# Nanobody substitutions against a bacterial Pleckstrin homology domain-containing protein

The target was a bacterial Pleckstrin homology domain-containing protein from Archaea.

Target sequence: MDMGFFSKNDIRMEEDAFIFKSKYFSYEIPYTDIKDVKLRDDIDLGRMITGTSGALSHYGNFKNDDYGSYDVIFHVTAKLLIVLEFGEEKHVVFNMGNVESTKDFYKKLKGKARLL

Starting nanobody, numbered sequentially along the chain: QVQLVESGGGLVQAGGSLRLSCAASGRYISPSIMGWFRQAQGKEREFVATINLYDGSTYYTNSVKGRFTISRDDATNTVYLQMNSLKPEDTAIYYCAARKYDFGAPLRRPSEVDYWGQGTQVTVSS

Predicted structure:
């Protein structure tokens, strides 16, 4: 496990916004700006623009055909990803390091964003 | 989308001091790097100072080292440039600059800037 991954990344829910930060980028996304939240088994990661990408984890800015330029923070071994769409066709992709934490976070995030 | 608003420019005598402020605001994103560039009349926009908002590291162009200090206030998303021992050569429009992503190097080239402020005039009289 890459111990720097968790100590350098910040994924959490605040009262009014979702916090999504790493060494490479920093987001504070109001729940009212979230358009969709989906679970996915995988994605086409695409090309790394800037970031860290290894056998166990990916975080940084990437580009693929599905999302264009998008940002990620996820651990490969969890096998479950949250895809969050916000603003005008912007995407971030992440997980919470394991399947159960990812499912729990997904449910809470959908609730805060008022998505059904 | 980040909006940058500068303040603090003005007219000052040589040897004097000014403090520039740049407040960053935006809907979803805080920049990873912020800094200051300047443009004297008839010259290209040049790097002055930058700060990495993740680790606090700072970089200065040689002509301002020891006289200028860049700093930040994370609570207000504001970056400051304290300019001491000002010289007539420091006369320029000063622009706040920001970059969304950290690419592993200081923000030193105008082409690498994602967001610019409107600029604030600093005039140093002899």
């Amino acid at each position: 496990m890459d111990m720097g991954f968790f100590s350098k990344n910040d994924i959490r829910m605040e009262e009014d916004a979702f916090i999504f930060k790493s060494k490479y980028f920093s987001y504070e996304i109001p729940y009212t700006d979230i358009k969709d939240v989906k679970l996915r088994d995988d994605i086409d990661l695409g090309r790394m623009i800037t970031g860290t990408s290894g056998a166990l984890s990916h975080y940084g800015n990437f580009k693929n055909d599905d999302y264009g330029s998008y940002d990620v923070i996820f651990h490969v071994t969890a096998k479950l990803l949250i895809v969050l769409e916000f603003g005008e066709e912007k995407h971030v992709v992440f997980n919470m390091g394991n399947v159960e934490s990812t499912k729990d976070f997904y449910k809470k995030l959908k609730g805060k964003a008022r998505l059904l | 989308q980040v909006q940058l608003v500068e303040s603090g420019g003005g007219l000052v005598q040589a040897g004097g001091s000014l403090r520039l402020s740049c407040a960053a605001s935006g809907r979803y994103i805080s920049p990873s790097i912020m800094g200051w560039f300047r443009q004297a009349q008839g010259k290209e926009r040049e790097f002055v100072a930058t700060i990495n908002l993740y680790d606090g590291s700072t970089y200065y162009t040689n002509s301002v080292k020891g006289r200028f200090t860049i700093s930040r206030d994370d609570a207000t998303n504001t970056v400051y440039l304290q300019m001491n021992s000002l010289k007539p050569e420091d006369t320029a429009i000063y622009y706040c600059a920001a970059r969304k992503y950290d690419f592993g190097a200081p923000l030193r080239r105008p082409s690498e800037v994602d967001y610019w402020g409107q600029g604030t005039q600093v005039t140093v009289s002899s």

All structures and binding effects described here are computational predictions, not experimental measurements.

## Tyrosines in CDR1 and CDR2

The starting nanobody served as the template, the best design so far, on which substitutions were made and judged. The first design was Y28->N in CDR1. Binder Y28 lay against target Y27, I29, P30, D33, F86, G87 and K90, and shared a backbone hydrogen bond with target E28. The substitution was predicted to diminish binding greatly, and no reliable complex emerged. A small polar amide probably could not cover the broad surface that the ring had occupied.

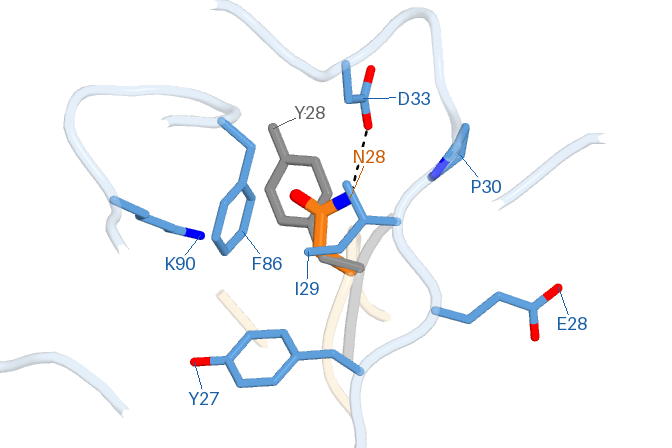
Y28->N near target Y27, P30, D33 and F86, with the old side chain in gray, the new one in orange and target residues in blue. Here and below, any dashes link polar atoms that lie close in one sampled model; the discussion ignores those that don't recur across predictions.

Y54->N replaced a CDR2 tyrosine that rested on target K8, S22 and K23. This was predicted to diminish binding. N54 hydrogen-bonded to the target K23 backbone, and binder Y28 gained a hydrogen bond to target D33, but the packing at position 54 was gone. Lysines have long hydrocarbon stems, which likely suited a ring better than a short amide.

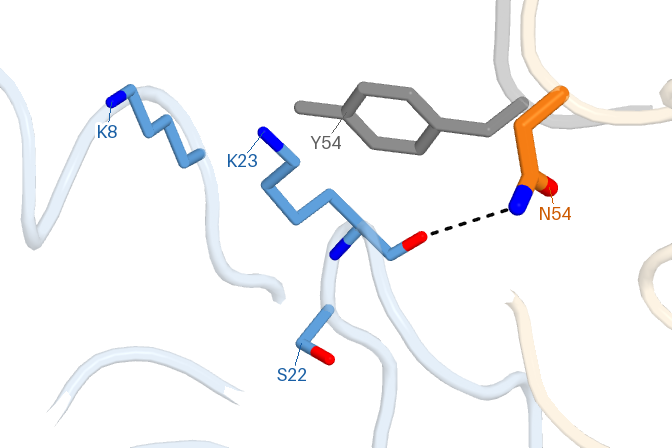
Y54->N beside target K8, S22 and K23.

## CDR3 and the neighboring loops

Y54->D + D102->Q changed the same tyrosine along with CDR3's D102, whose backbone hydrogen-bonded to target Y24 and T50. The pair was predicted to diminish binding sharply and gave no dependable pose. A negative charge near the target lysines might have seemed attractive, but losing the ring may have mattered more. The glutamine's share could not be separated.

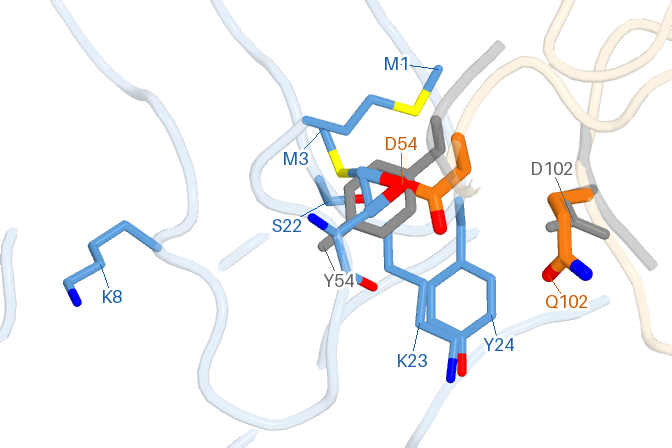
Y54->D + D102->Q with target K8, S22, K23 and Y24.

In I29->L + D102->S, the binder's I29, which touched target Y27, became its isomer, while D102 received a smaller, uncharged side chain. The prediction was greatly diminished binding, with the nanobody's placement uncertain. Either substitution might have altered the shape of its loop, but the contacts did not reveal the cause.

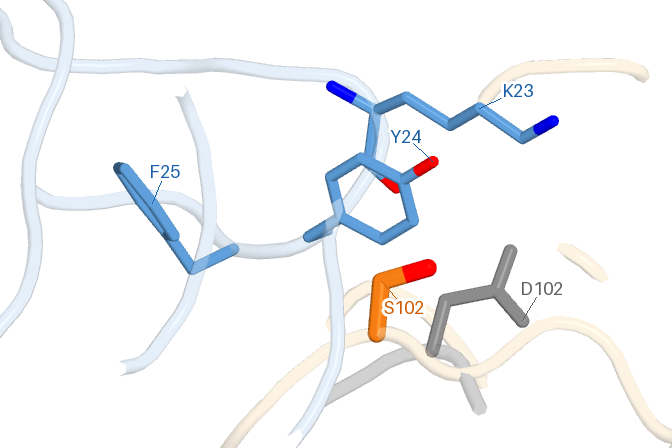
D102->S laid onto the template's pose, near target K23, Y24 and F25.

Y101->N addressed a CDR3 tyrosine that packed against target F25, T50, N61 and D71 and hydrogen-bonded to the last two. It was predicted to diminish binding severely, leaving no trustworthy model of the complex. Tyrosine offers a flat nonpolar face with a polar tip. Asparagine can also form hydrogen bonds, but probably lacked both the reach and the surface needed here.

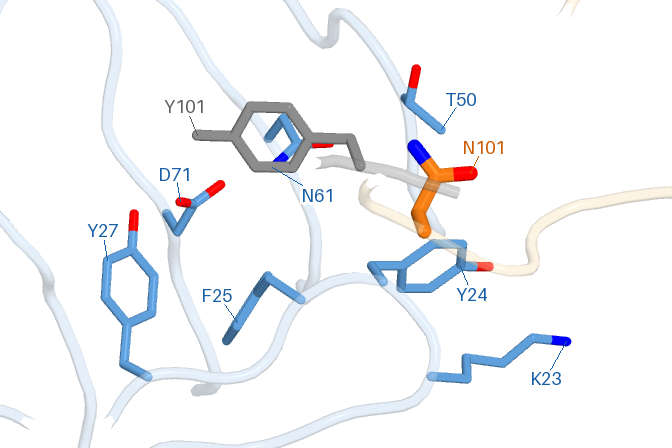
Y101->N among target F25, Y27, T50, N61 and D71.

R27->Y + D102->Q removed the CDR1 arginine that formed a salt bridge with target D33, and again varied the CDR3 residue bonded to target Y24 and T50. Together they were predicted to diminish binding, and the pose was unresolved. Tyrosine could not supply the positive charge, a plausible cost, although the glutamine may also have contributed.

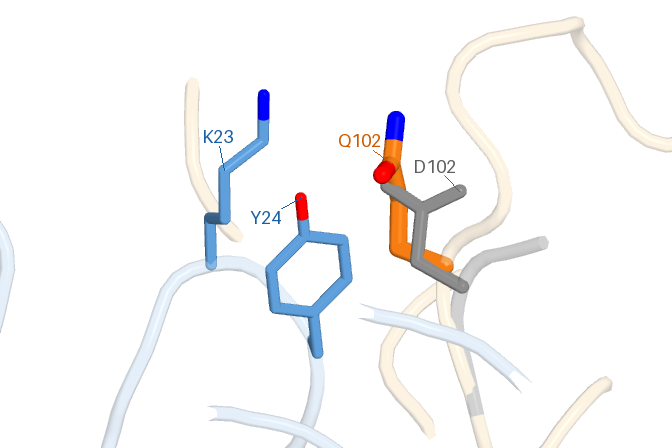
D102->Q next to target K23 and Y24.

S30->F + D102->K placed a ring at CDR1's S30, which shared a backbone hydrogen bond with target S26, and reversed the charge at binder position 102. This combination was predicted to diminish binding markedly, and no convincing pose was found. The ring may have crowded the target strand, or the lysine may have been repelled by target K23.

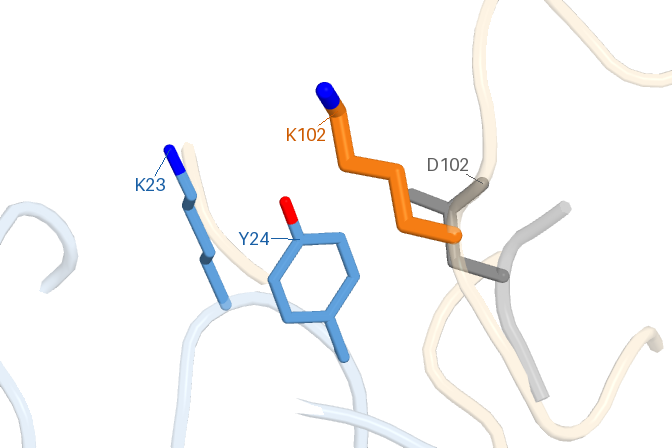
D102->K next to target K23 and Y24.

## CDR1 along the target strand

R27->V altered only the binder arginine paired with target D33. Valine was predicted to diminish binding. It merely grazed target E28 and P30, and the salt bridge disappeared. Both uncharged replacements had now appeared in poorer designs, suggesting that this acidic site favored a long, positive side chain.

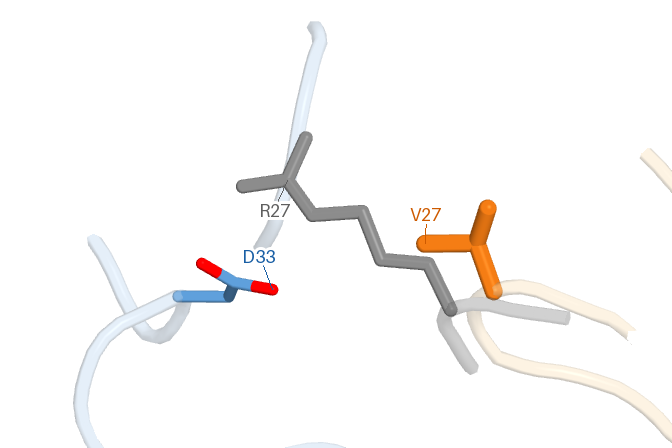
R27->V with target D33.

S30->L enlarged the binder residue whose backbone bonded to target S26. It was predicted to leave binding essentially unchanged, so the template stayed. L30 kept that bond and made no new contacts, while binder D102 began to touch target Y24. A backbone bond needs no particular side chain, which may explain the tolerance.

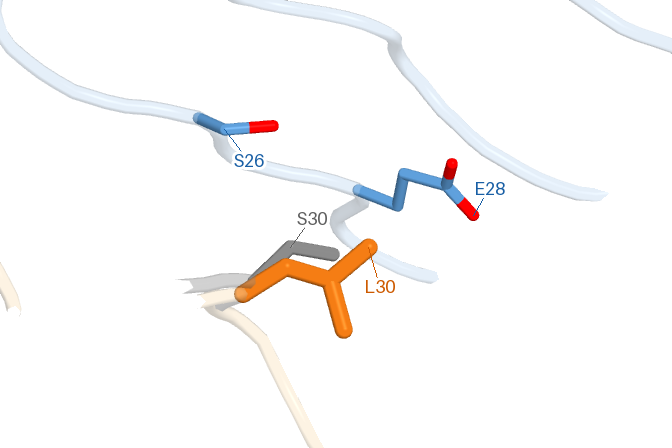
S30->L alongside target S26 and E28.

S30->I + D102->W put hydrophobic side chains at two binder positions that had engaged the target through their backbones, at S26 and at Y24 and T50 respectively. The pair was predicted to boost binding and became the template. I30 kept its bond and packed against target S26 and Y27. W102 kept the bond to target Y24, though not to T50, and lay against target K23.

Elsewhere, binder Y28 gained a hydrogen bond to target D33, binder K100 formed a salt bridge with target D71, and binder F103 traded target I49 for G51. Isoleucine's branching near the backbone suits strand-like geometry, and tryptophan can cover a lysine stem. Both may have added packing to existing bonds, but neither was tested alone.

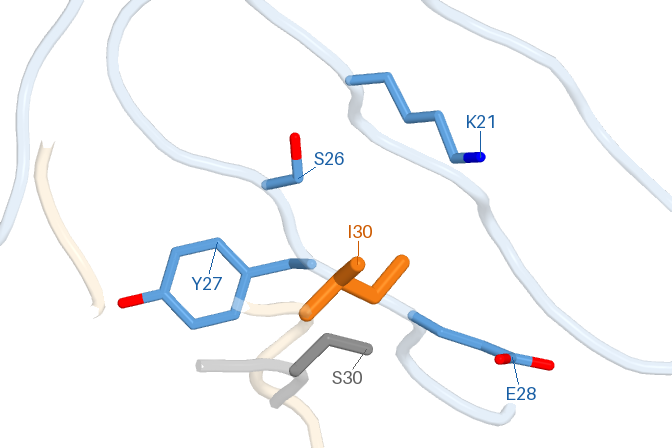
S30->I beside target K21, S26, Y27 and E28.

## The aromatic contacts and their surroundings

Y54->F + Y101->A was made on this new template, in which binder Y54 touched target S22 and K23 and hydrogen-bonded to target D10. Binder Y101 still spanned target F25, T50, N61 and D71. The design was predicted to diminish binding drastically and had no credible pose. Removing the ring at 101 was a likely cause, given the earlier asparagine result, so the value of the hydroxyl at 54 remained open.

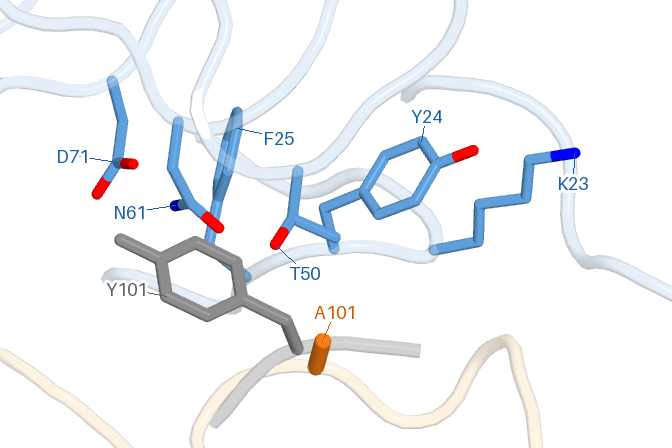
Y101->A near target F25, T50, N61 and D71.

Y28->I offered an aliphatic side chain to the target patch around P30, F86 and G87, where the binder tyrosine also hydrogen-bonded to D33. Binding was predicted to diminish greatly, and the complex could not be modelled with confidence. Hydrophobic character alone was apparently insufficient, perhaps because isoleucine lacks the ring's length and flat face.

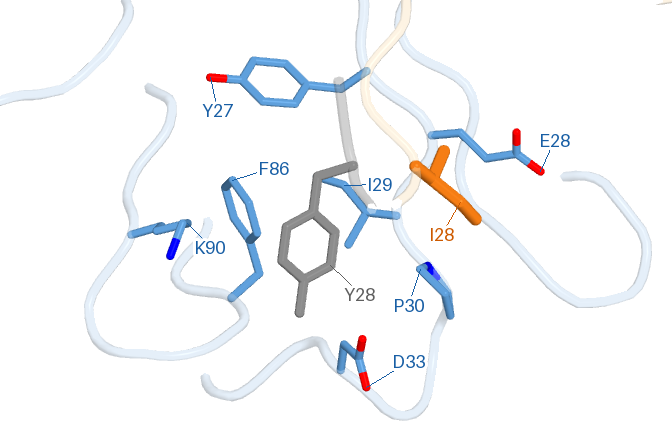
Y28->I laid onto the template's pose, among target Y27, P30, D33, F86 and K90.

Y28->R + S32->N changed that tyrosine together with CDR1's S32, which hydrogen-bonded to the target Y24 backbone. The two were predicted to diminish binding steeply, with no settled pose. Arginine has length, but it would have brought a positive charge near target K90 without replacing the ring. Every replacement of binder Y28 had fared badly, so this result said little about N32.

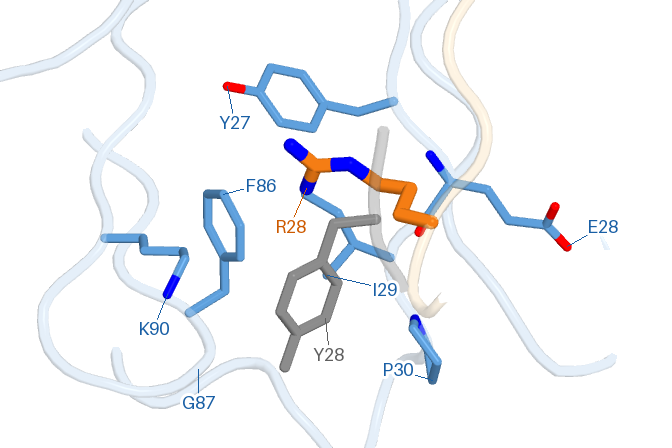
Y28->R laid onto the template's pose, near target Y27, P30, F86, G87 and K90.

I29->Y changed the binder isoleucine that leaned on target Y27. This single substitution was predicted to boost binding and was carried into the template. Y29 contacted the same target residue, while binder W102 gained packing with target Y24 and a backbone hydrogen bond to T50, and binder F103 regained target I49. In exchange, binder Y28 lost its contact with target I29 and its hydrogen bond to D33, and binder I30 left target Y27. The larger ring may have fitted its aromatic partner better, although the mixed contact changes did not fully explain the gain.

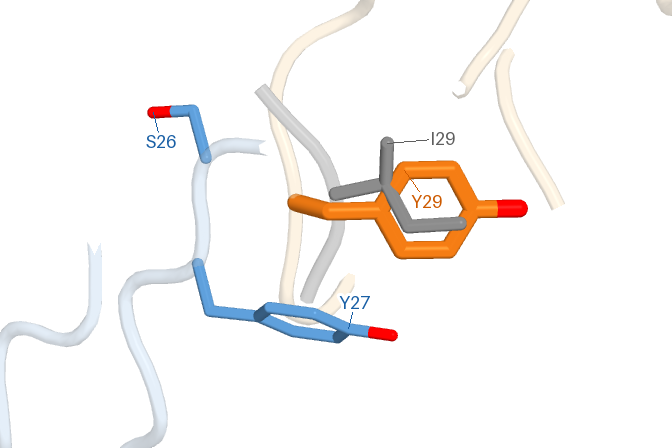
I29->Y beside target S26 and Y27.

L53->Y + D55->S altered the CDR2 residues flanking binder Y54, neither of which had a persistent target contact. The pair was predicted to diminish binding strongly and yielded no reliable pose. Lost contacts could not account for this. The added bulk or the missing aspartate may have disturbed the loop that presented Y54.

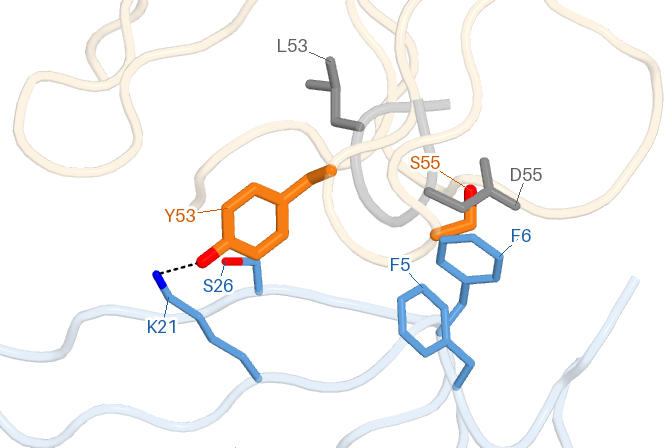
L53->Y + D55->S with target F5, F6, K21 and S26.

## Around the target's K23 and Y24 loop

S32->I + K100->R replaced the binder serine bonded to the target Y24 backbone and the CDR3 lysine that packed against and hydrogen-bonded to target Y27. This design was predicted to boost binding and took over as the template. I32 gave up the hydrogen bond but nestled against target K23, Y24 and F25. R100 kept the bond to target Y27 and formed a salt bridge with D71.

Binder Y29 also reached target K90, while binder Y28 lost target P30 and binder F103 lost target I49. Isoleucine plausibly suited the nonpolar surface of the loop, and arginine's broad charged group can serve two partners at once. Their separate contributions were unknown.

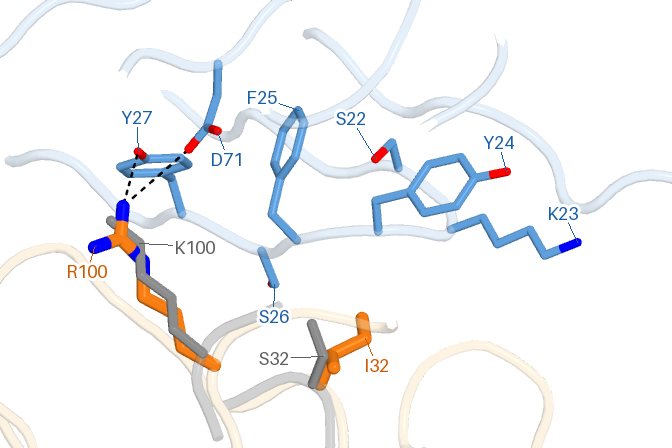
S32->I + K100->R among target K23, Y24, F25, Y27 and D71.

I30->T + Y54->N made two binder positions more polar. I30 packed against target S26 and shared a backbone bond with it, while Y54 touched target S7, S22 and K23 and hydrogen-bonded to the K8 backbone. The combination was predicted to diminish binding. T30 kept the backbone bond and added another hydrogen bond to target S26 in place of packing, whereas N54 touched only target K23. The earlier Y54->N result made the lost ring a likely contributor, leaving threonine's effect uncertain.

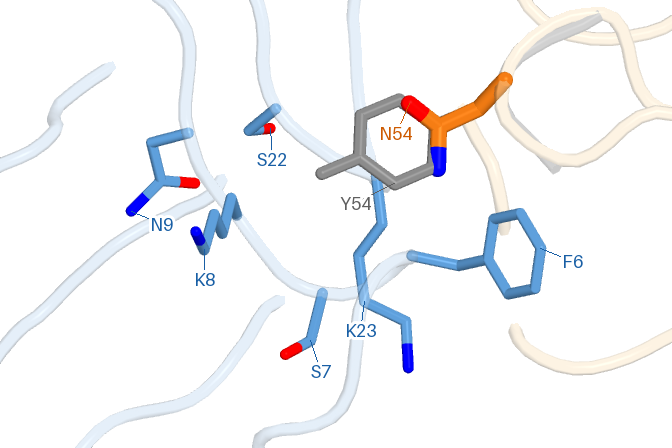
I30->T + Y54->N, showing Y54->N near target S7, K8, S22 and K23.

## The resulting complex

The best design overall carried I29->Y + S30->I + S32->I + K100->R + D102->W. It was predicted to boost binding greatly over the starting nanobody, and its interface was modelled with confidence.

Final sequence: QVQLVESGGGLVQAGGSLRLSCAASGRYYIPIIMGWFRQAQGKEREFVATINLYDGSTYYTNSVKGRFTISRDDATNTVYLQMNSLKPEDTAIYYCAARRYWFGAPLRRPSEVDYWGQGTQVTVSS

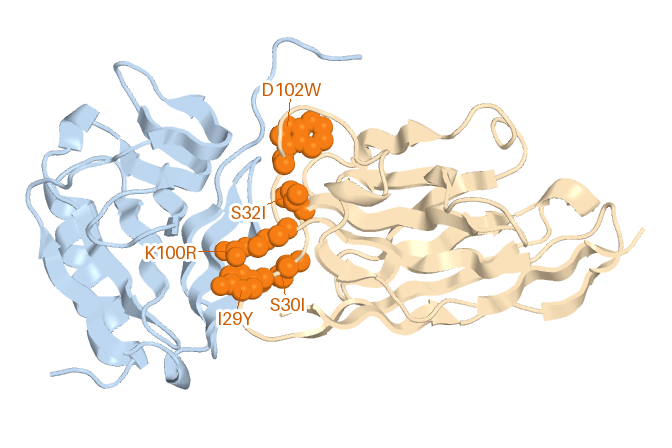
The whole final complex, with the target in pale blue, the binder in pale orange and the side chains that differ from the start as orange spheres.

## What this target wants from a binder

The predictions favored three binder tyrosines as anchors: Y28 against target D33, F86 and G87, Y101 across target F25, T50, N61 and D71, and Y54 at target S22 and K23. They also favored positive side chains opposite the target's aspartates, with binder R27 facing D33 and binder R100 facing D71.

Binder positions 28, 30 and 102 held backbone hydrogen bonds to target E28, S26 and Y24 respectively. Around these bonds, the predictions favored added packing: binder Y29 on target Y27, binder I30 on target S26, and binder I32 and W102 on the target's K23 and Y24 loop. Of the five retained substitutions, only I29->Y was supported on its own.

The predictions argued against replacing the anchor rings with small polar or aliphatic side chains, or removing the charge at binder position 27. Glutamine, serine and lysine at binder position 102 appeared only in poorer designs, though always alongside another substitution. Binder L53 and D55 also called for caution, since changing them together was predicted to be costly even though neither steadily touched the target.